# Editing a minibinder against an HTH lysR-type domain-containing protein

The target was an HTH lysR-type domain-containing protein.

Target sequence: MALPPLNTLRVFEAAARHGSFVRAAQELHVTHGAVSRQIRQLEASLGVDLFERRNRAVFLTPAGDQLHAAATDAFEILTDSIDRIARRAMSSTLVVSCEPTLAMRWLIPRLSRFQARHPAIQVHLFAAGGPIDFARTGVDVALRRDDFAWPAHVHAAPICDEWIGPVHARQADIAARRRLLHTVTRPDAWQAWWRASSTARPRGRLPEARYEHFYLSLQAALAGQGTAIASKLMAGDDLKDGRLVAPEGFRRDGSGYYLLADAPIAPDSAAGAWLAWLREETAATLAD

Starting binder sequence: MKFIIEAPLSKNIKMEFIFYVNDDGSPNPSAPFEMRIVLNEEQSKELSKLNSKDIDDVFLEAEAKYEEAYEKYLEEKRKKRR

Predicted structure:
Amino acid sequence: MALPPLNTLRVFEAAARHGSFVRAAQELHVTHGAVSRQIRQLEASLGVDLFERRNRAVFLTPAGDQLHAAATDAFEILTDSIDRIARRAMSSTLVVSCEPTLAMRWLIPRLSRFQARHPAIQVHLFAAGGPIDFARTGVDVALRRDDFAWPAHVHAAPICDEWIGPVHARQADIAARRRLLHTVTRPDAWQAWWRASSTARPRGRLPEARYEHFYLSLQAALAGQGTAIASKLMAGDDLKDGRLVAPEGFRRDGSGYYLLADAPIAPDSAAGAWLAWLREETAATLAD
Amino acid sequence: MKFIIEAPLSKNIKMEFIFYVNDDGSPNPSAPFEMRIVLNEEQSKELSKLNSKDIDDVFLEAEAKYEEAYEKYLEEKRKKRR
């Protein structure tokens, strides 16, 4: 494996992102000539052109496009790692991950309560789902449902069970209530409900609608367009406020929420404070 | 590829939304968006004054900005194919 000089890659990435050697030079606090020399050095090292000049503009070649995508990914990894190291040195910053729908519907509305209790801890929220690479992303802890397998070295602290149930708007009429709302990213939600409640799917042709993610299907239910299977955590505030109703209640579906980390979670750490707070807040939401 | 869209949740709080598009330009249904938010103590006080509508509104604004940026990207790509 042979890497070209790293500074040439740094200069290349800036020039490619801007589409301009002048703007890259401005960002990097160097001259246009320095940028041009670094690019020529990189191209010579690789034996191919990465830029072409057309009509007084600079464009990436196919090789340039390939290298730009790779360099962007590589520098993002390095930047995230450096940020994590710097935040650990400050000890006052906690980088947390949470699935986007749960973050928007449940966590973000409650974040001020955590920071009021722990004003010395600055929270950085990165909302993403699925597996987590702690080293690559710079995330300290991740709130996840156990709907995927994680590596054996990942530490998982339980938070609460998942509770699911059908919800619809208070104002929905009988026809709307019979319309089944589905989420493409959770295609088994209705089947999980029928299993958990020991009920059979109703026979006959029920109207159905499909939405790309759970946030949209909940919005459709709120608008009175049908019944969705909701997480009790995600629907909790709308249930409390009476905008949604759950006439059949909620059942455990066998899954649960965990706080994941790449090291043990010490109770007297920022991550430990976060875990304790999550347990309190989820218990409060689930008690309603 | 990805589009990074900033949108204001409130006066002093900006959210960064990341929309993923497959290499062929089609939407990525497995991870349609991600987001980032960073809060200091002052911004947390501001957050406590927001409701679910404010959170819905910032997402809708980000989605609209993404759609506009994506349409411009498609238009520039057509011009380059001459």
């Amino acid at each position: 494996m042979a890497l070209p000089p790293l500074n040439t890659l740094r200069v290349f990435e800036a020039a490619a992102r801007h589409g301009s050697f002048v703007r890259a030079a401005q960002e990097l606090h160097v001259t246009h000539g320095a940028v041009s020399r670094q690019i020529r050095q990189l191209e010579a090292s690789l034996g191919v052109d990465l830029f072409e000049r057309r009509n007084r503009a600079v464009f990436l070649t196919p090789a340039g496009d390939q290298l730009h995508a790779a360099a962007t990914d590589a520098f993002e990894i390095l930047t995230d790692s450096i940020d994590r190291i710097a935040r650990r040195a400050m000890s006052s910053t906690l980088v947390v991950s949470c699935e986007p729908t749960l973050a928007m519907r449940w966590l973000i509305p409650r974040l001020s309560r955590f920071q009021a209790r722990h004003p010395a801890i600055q929270v950085h929220l990165f909302a993403a789902g699925g597996p987590i690479d702690f080293a690559r992303t710079g995330v300290d802890v991740a709130l996840r449902r156990d709907d995927f397998a994680w590596p054996a070295h990942v530490h998982a602290a339980p938070i609460c069970d998942e509770w699911i149930g059908p919800v619809h708007a208070r104002q929905a009429d009988i026809a709307a209530r019979r319309r089944l709302l589905h989420t493409v990213t959770r295609p088994d939600a209705w089947q999980a409900w029928w299993r958990a409640s020991s009920t059979a799917r109703p026979r006959g042709r029920l109207p159905e609608a499909r939405y790309e993610h759970f946030y949209l299907s909940l919005q459709a239910a709120l608008a009175g367009q049908g019944t969705a299977i909701a997480s009790k955590l995600m629907a909790g505030d709308d249930l409390k406020d009476g905008r949604l109703v759950a006439p059949e209640g909620f059942r455990r579906d066998g899954s649960g929420y965990y706080l994941l980390a790449d090291a043990p979670i010490a109770p007297d750490s920022a991550a430990g404070a976060w875990l304790a707070w999550l347990r309190e807040e989820t218990a409060a939401t689930l008690a309603d | 590829m990805k589009f990074i869209i900033e949108a204001p949740l409130s006066k002093n709080i900006k959210m960064e939304f990341i929309f993923y598009v497959n290499d062929d330009g089609s939407p990525n249904p497995s991870a349609p968006f991600e987001m980032r938010i960073v809060l200091n103590e002052e911004q947390s006080k501001e957050l406590s004054k927001l409701n679910s509508k404010d959170i819905d509104d910032v997402f809708l604004e980000a989605e609209a900005k993404y759609e506009e940026a994506y349409e411009k990207y498609l238009e520039e790509k057509r011009k380059k194919r001459r």

All structures and all effects on binding were computed, not measured.

## F33I+R36Y+I37D+S48D

In the binder's third strand, F33 rested on target P100 and H213, R36 on F126, and I37 on L125, with which it shared a backbone hydrogen bond. Binder S48, in the first helix, grazed target S112.

These edits greatly weakened predicted binding and were discarded. No reliable pose emerged. Placing aspartate's charge against a leucine may have been costly, but no edit was tested alone.

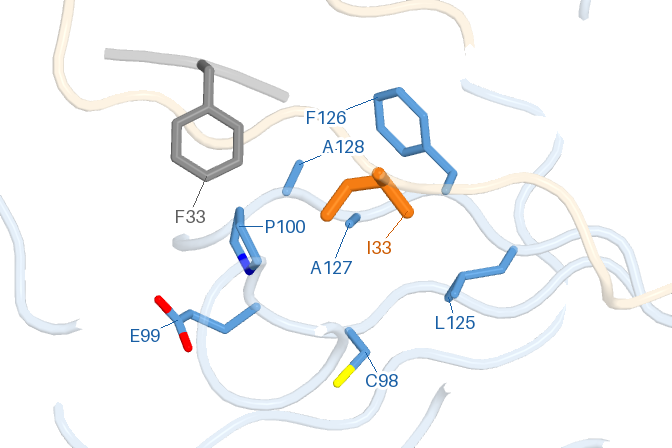
F33I, with the variant laid onto the earlier pose near target P100 and L125–A128 (old side chain gray, new orange, target blue). Only one of the repeated predictions is pictured each time, with dashes for its possible hydrogen bonds; only those that persist from model to model count as bonds in the text.

## I37L+S48A+K53R+K80R

Binder I37 lay against target L125 and S48 brushed S112, while K53 and K80, in the second helix, had no lasting partners.

With these edits, the model showed tighter binding, and the variant became the running best. L37 kept its predecessor's contacts and also reached target I108, perhaps because leucine branches farther from the backbone. Binder R80 formed a salt bridge with target D65, although L47 lost target L111. The gain could not be assigned to one edit.

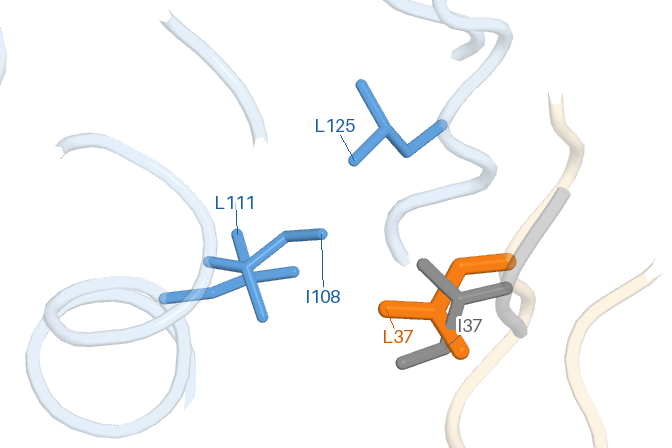
I37L beside target I108, L111 and L125.

## M35F

Binder M35, in the third strand, touched target M104, I108 and A127, and hydrogen-bonded to A127 through its backbone.

The predicted grip of the M35F variant tightened, making it the running best. F35 retained these contacts and added target P100 and A103. Its broad, rigid ring probably filled this nonpolar patch better than methionine, even though some contacts elsewhere, including the R80 salt bridge, disappeared.

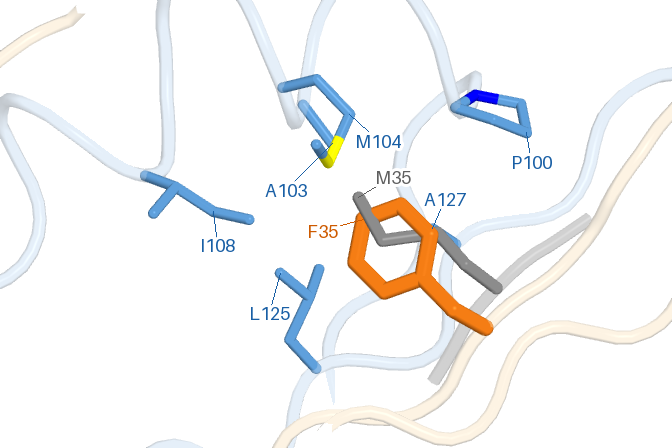
M35F among target P100, A103, M104, I108, L125 and A127.

## S30W+R36S+V38L+F59I

Binder S30, in a loop, had no steady partner. R36 touched target F126 and formed a salt bridge with D80, V38 met H124, and F59, in the second helix, met Y215.

When these edits were modeled, the complex was essentially unaffected, so the running best stood. W30 covered target G129–P131, L38 added Q122 and I59 added M104. However, S36 lacked the salt bridge and binder F35 lost target A103. Gains and losses may have canceled.

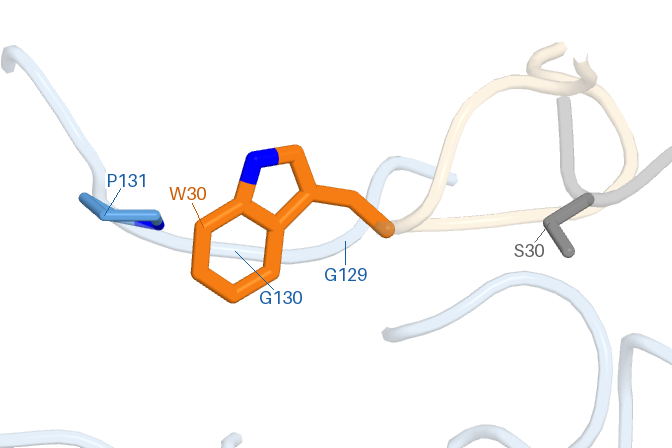
S30W near target G129, G130 and P131, with the old binder laid onto the new pose.

## S30I+E34K+F35I+L37N

Binder S30 lacked a stable contact, and E34 lay on target A128. F35 and L37 covered the nonpolar patch around target I108 and bonded to the backbones of A127 and L125, respectively.

The combination sharply weakened predicted binding and was dropped. The pose shifted: I35 now paired with target L125, N37 only skimmed V123 and H124, and K34 formed salt bridges with E76 and D80. The strand had apparently slipped out of register, and the new charge pairs did not compensate.

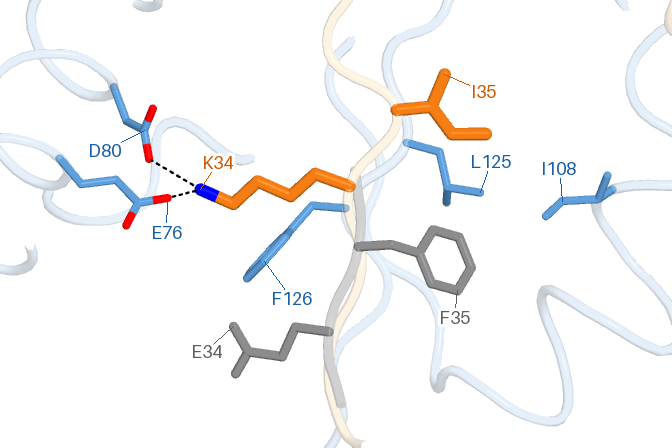
F35I and E34K near target E76, D80, I108, L125 and F126, with the old binder laid onto the new pose.

## R36K+E63Y

Binder R36 contacted target D80 and F126. E63, in the second helix, sat close to the like charge of target E212.

Introducing this pair gave tighter predicted binding and a new running best. K36 kept F126 but lost the salt bridge. Y63 hydrogen-bonded to E212 and lay against target H213 and L216. Replacing repulsion with a hydrogen bond and ring contacts was the likelier benefit, though the edits were not separated.

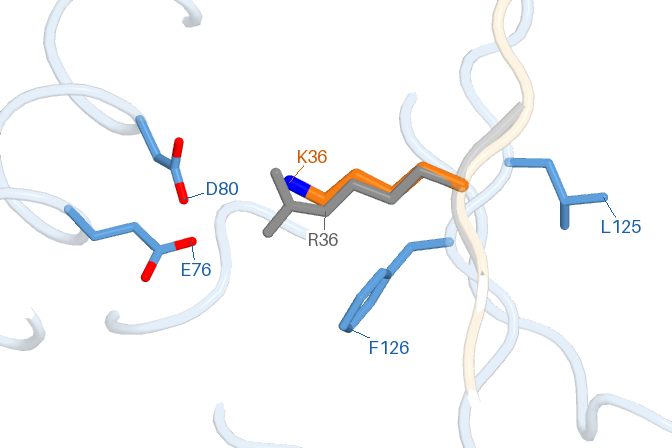
R36K near target E76, D80, L125 and F126.

## F33Q+L47M

Binder F33 rested on target P100, and L47, in the first helix, on I108.

This variant's computed grip loosened, and it was set aside. M47 still reached I108, but Q33 made only glancing contact with P100, and binder P27 and P32 lost target E212 and H213. The aromatic ring had probably helped seat both the strand and the preceding loop.

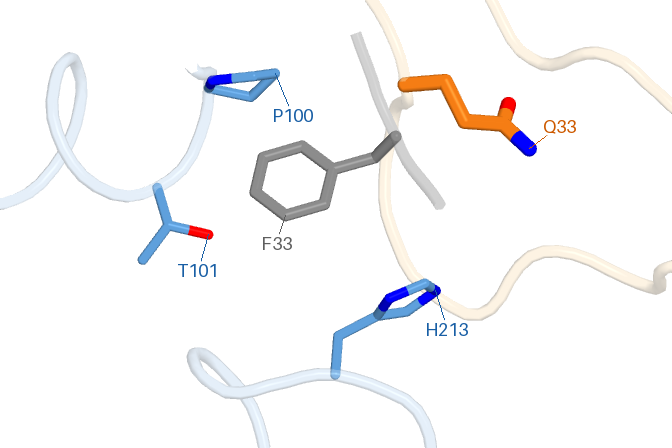
F33Q near target P100, T101 and H213.

## K2R+K79R

Neither binder K2, in the first strand, nor K79, in the second helix, engaged the target steadily.

When K2R+K79R was modeled, the complex was about as stable as before, and the lysines were retained. The arginines preserved the charge and found no lasting partners either.

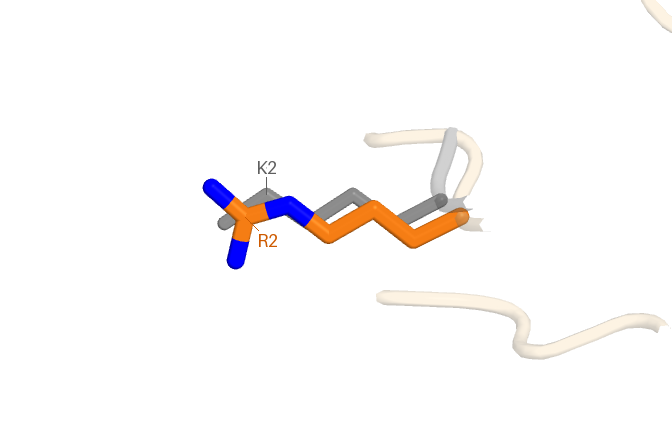
K2R, with no target residue close enough to be drawn.

## L60M

Binder L60, in the second helix, leaned on target Q219.

L60M had no clear effect on predicted binding and was not kept. M60 held Q219 and also reached target L216, a small addition that may have been offset by the cost of ordering a more flexible side chain.

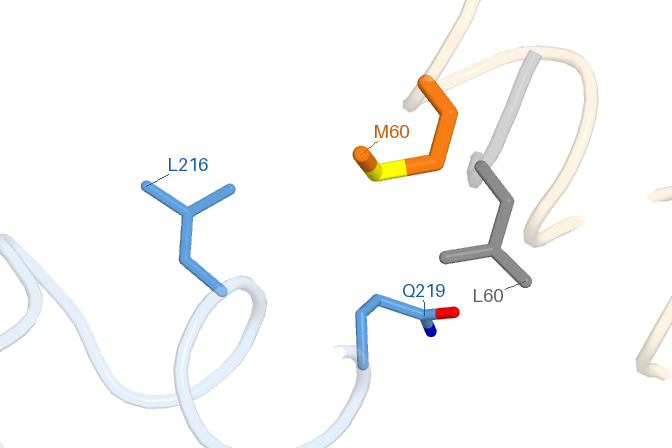
L60M beside target L216 and Q219.

## F33Q+F35Q+F59V+L60F

Binder F33 touched target P100, and F35 spanned P100, M104, I108 and A127. F59 and L60 met target Y215 and Q219, respectively.

With these edits, the model showed far looser binding, and the running best stayed. V59 and F60 kept their partners, but Q33 hardly reached P100 and Q35 retained only A127. Polar amides were probably poor substitutes for rings on this nonpolar surface.

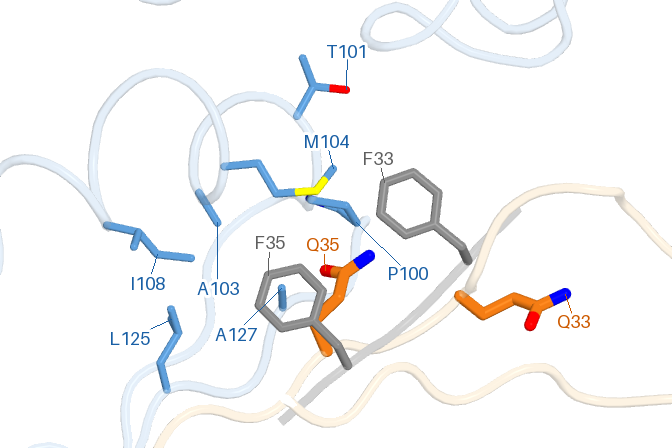
F35Q and F33Q near target P100, A103, M104, I108 and A127.

## I55V

Binder I55, in the second helix, nestled against target M104, I108 and P109.

The predicted grip of the I55V variant neither tightened nor loosened appreciably, so isoleucine remained. V55 lost P109 but kept M104 and I108, suggesting that a slightly smaller nonpolar side chain sufficed.

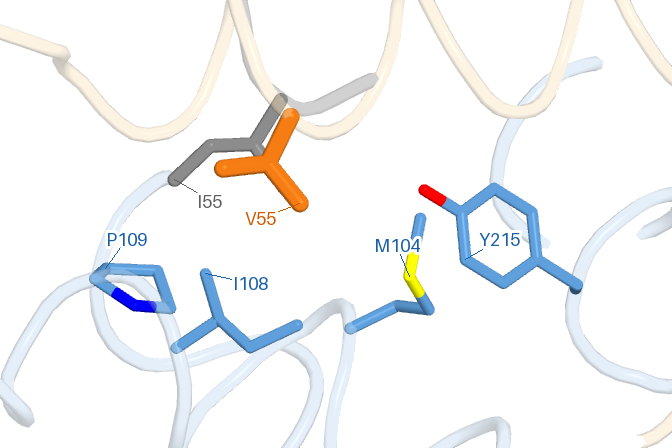
I55V near target M104, I108, P109 and Y215.

## S30L+P32K+L37Y+V58W

In the binder loop, S30 grazed target G129 and G130, and P32 touched H213. L37 met target I108 and L125, while V58, in the second helix, brushed M104.

When this set was modeled, the complex was destabilized, and the edits were rejected. L30 gained target E212, Y37 added L111 and W58 settled on M104. However, K32 had no steady partner, and binder P27, D56 and L60 each lost contact area. Removing proline may have relaxed the loop, or the larger rings may have crowded the interface.

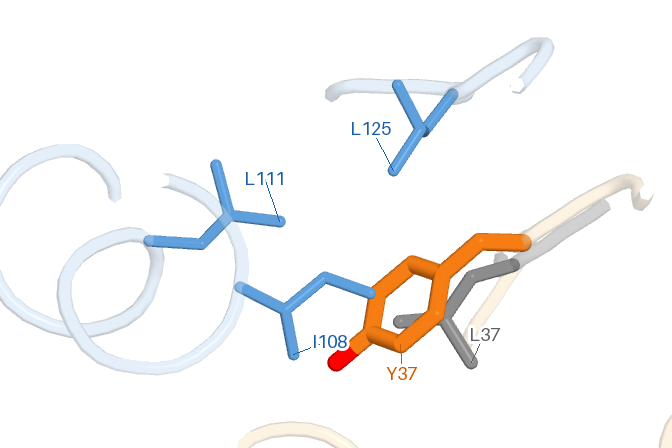
L37Y beside target I108, L111 and L125.

## E34K

Binder E34, between the two phenylalanines of the third strand, lay on target A128.

E34K left predicted binding essentially unchanged and was not adopted. K34 also touched A128, so charge seemed to matter little here. This edit alone did not reproduce the large loss seen with S30I+E34K+F35I+L37N.

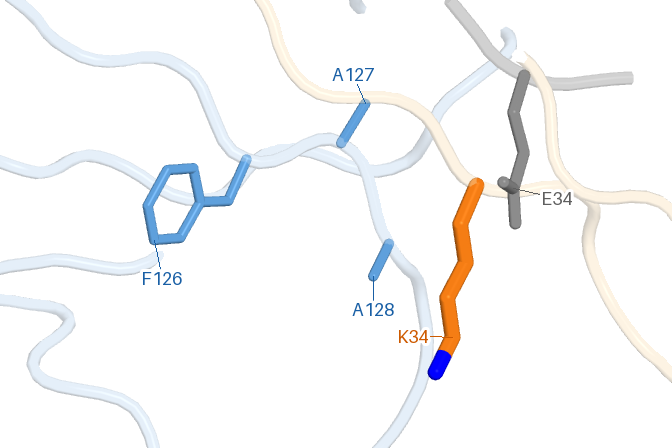
E34K near target F126, A127 and A128.

## E34K+K79R

Binder E34 contacted target A128, whereas K79 had no regular partner.

Introducing both edits gave steady predicted binding, leaving the running best in place. K34 again met A128, and R79 only skimmed target R54, consistent with the earlier tolerance at both positions.

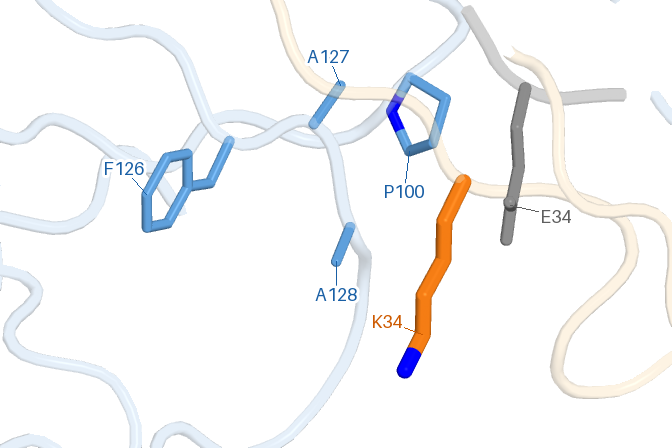
E34K near target P100, F126, A127 and A128.

## L47Q+I55E

Binder L47 and I55 approached target I108 from different helices, with I55 also touching M104 and P109.

This variant's computed grip loosened drastically, and it was discarded. The model gave no dependable pose. Since methionine at 47 and valine at 55 had both maintained contact with I108, the likely problem was burying polar or charged groups, though the edits' shares were unknown.

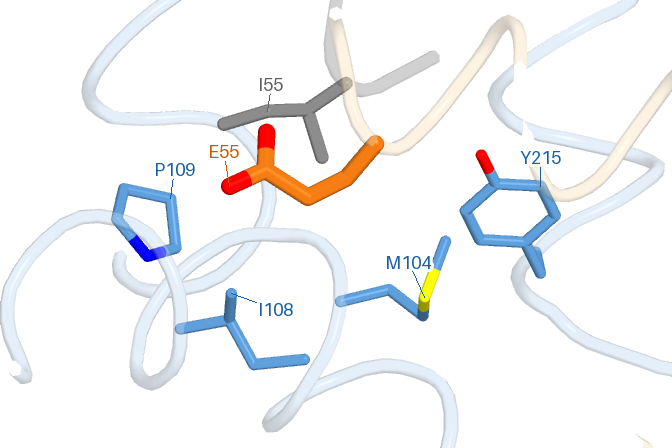
L47Q's companion edit, I55E, near target M104, I108, P109 and Y215.

## F33E+L37F

Binder F33 sat on target P100, and L37 on I108 and L125.

When F33E+L37F was modeled, the complex was strongly destabilized, and neither edit was kept. F37 preserved the backbone bond and added target L111, but E33 scarcely reached P100. Binder P27 and P32 lost their target contacts, as in both F33Q variants. That pattern pointed to position 33, although F37 may have contributed.

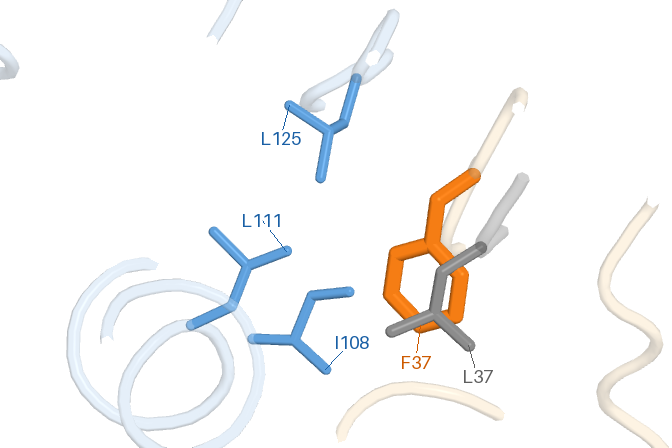
L37F beside target I108, L111 and L125.

## The final design

The best design carried M35F+R36K+I37L+S48A+K53R+E63Y+K80R. It had a confidently modeled interface and was predicted to bind far better than the start.

Final binder sequence: MKFIIEAPLSKNIKMEFIFYVNDDGSPNPSAPFEFKLVLNEEQSKELAKLNSRDIDDVFLEAYAKYEEAYEKYLEEKRKRRR

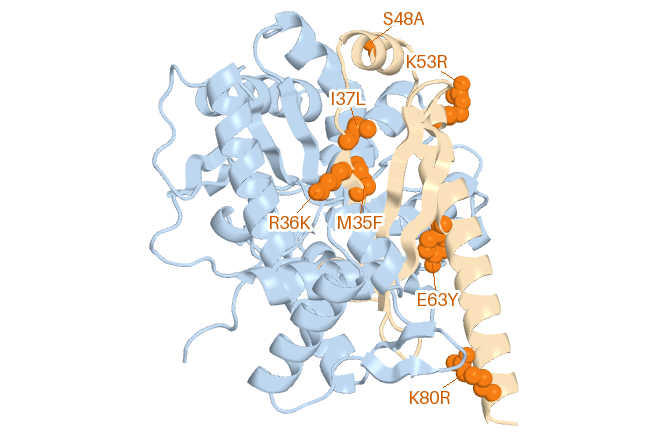
The final complex, with the target pale blue, the binder pale orange and side chains differing from the start as orange spheres.

## What the target wants from a binder

The predictions favored a binder strand paired with target L125 and A127 and bearing nonpolar side chains: phenylalanine at 33 against P100, phenylalanine at 35 across P100, M104 and I108, and leucine at 37 against I108 and L125. Only the gain at 35 was isolated, but every variant replacing F33 or L37 fared worse.

From the binder's helices, the models favored nonpolar residues at 47 and 55 beside target I108, and tyrosine rather than glutamate at 63 near E212. Binder D56, never edited, supplied a salt bridge to target R105 and hydrogen bonds to Y215 and Q219.

Binder positions 2, 34, 60 and 79 tolerated the substitutions tried. The predictions argued against polar or charged residues at 33, 35, 37, 47 and 55, and against assuming that extra contacts or salt bridges would make up for disturbing this nonpolar patch.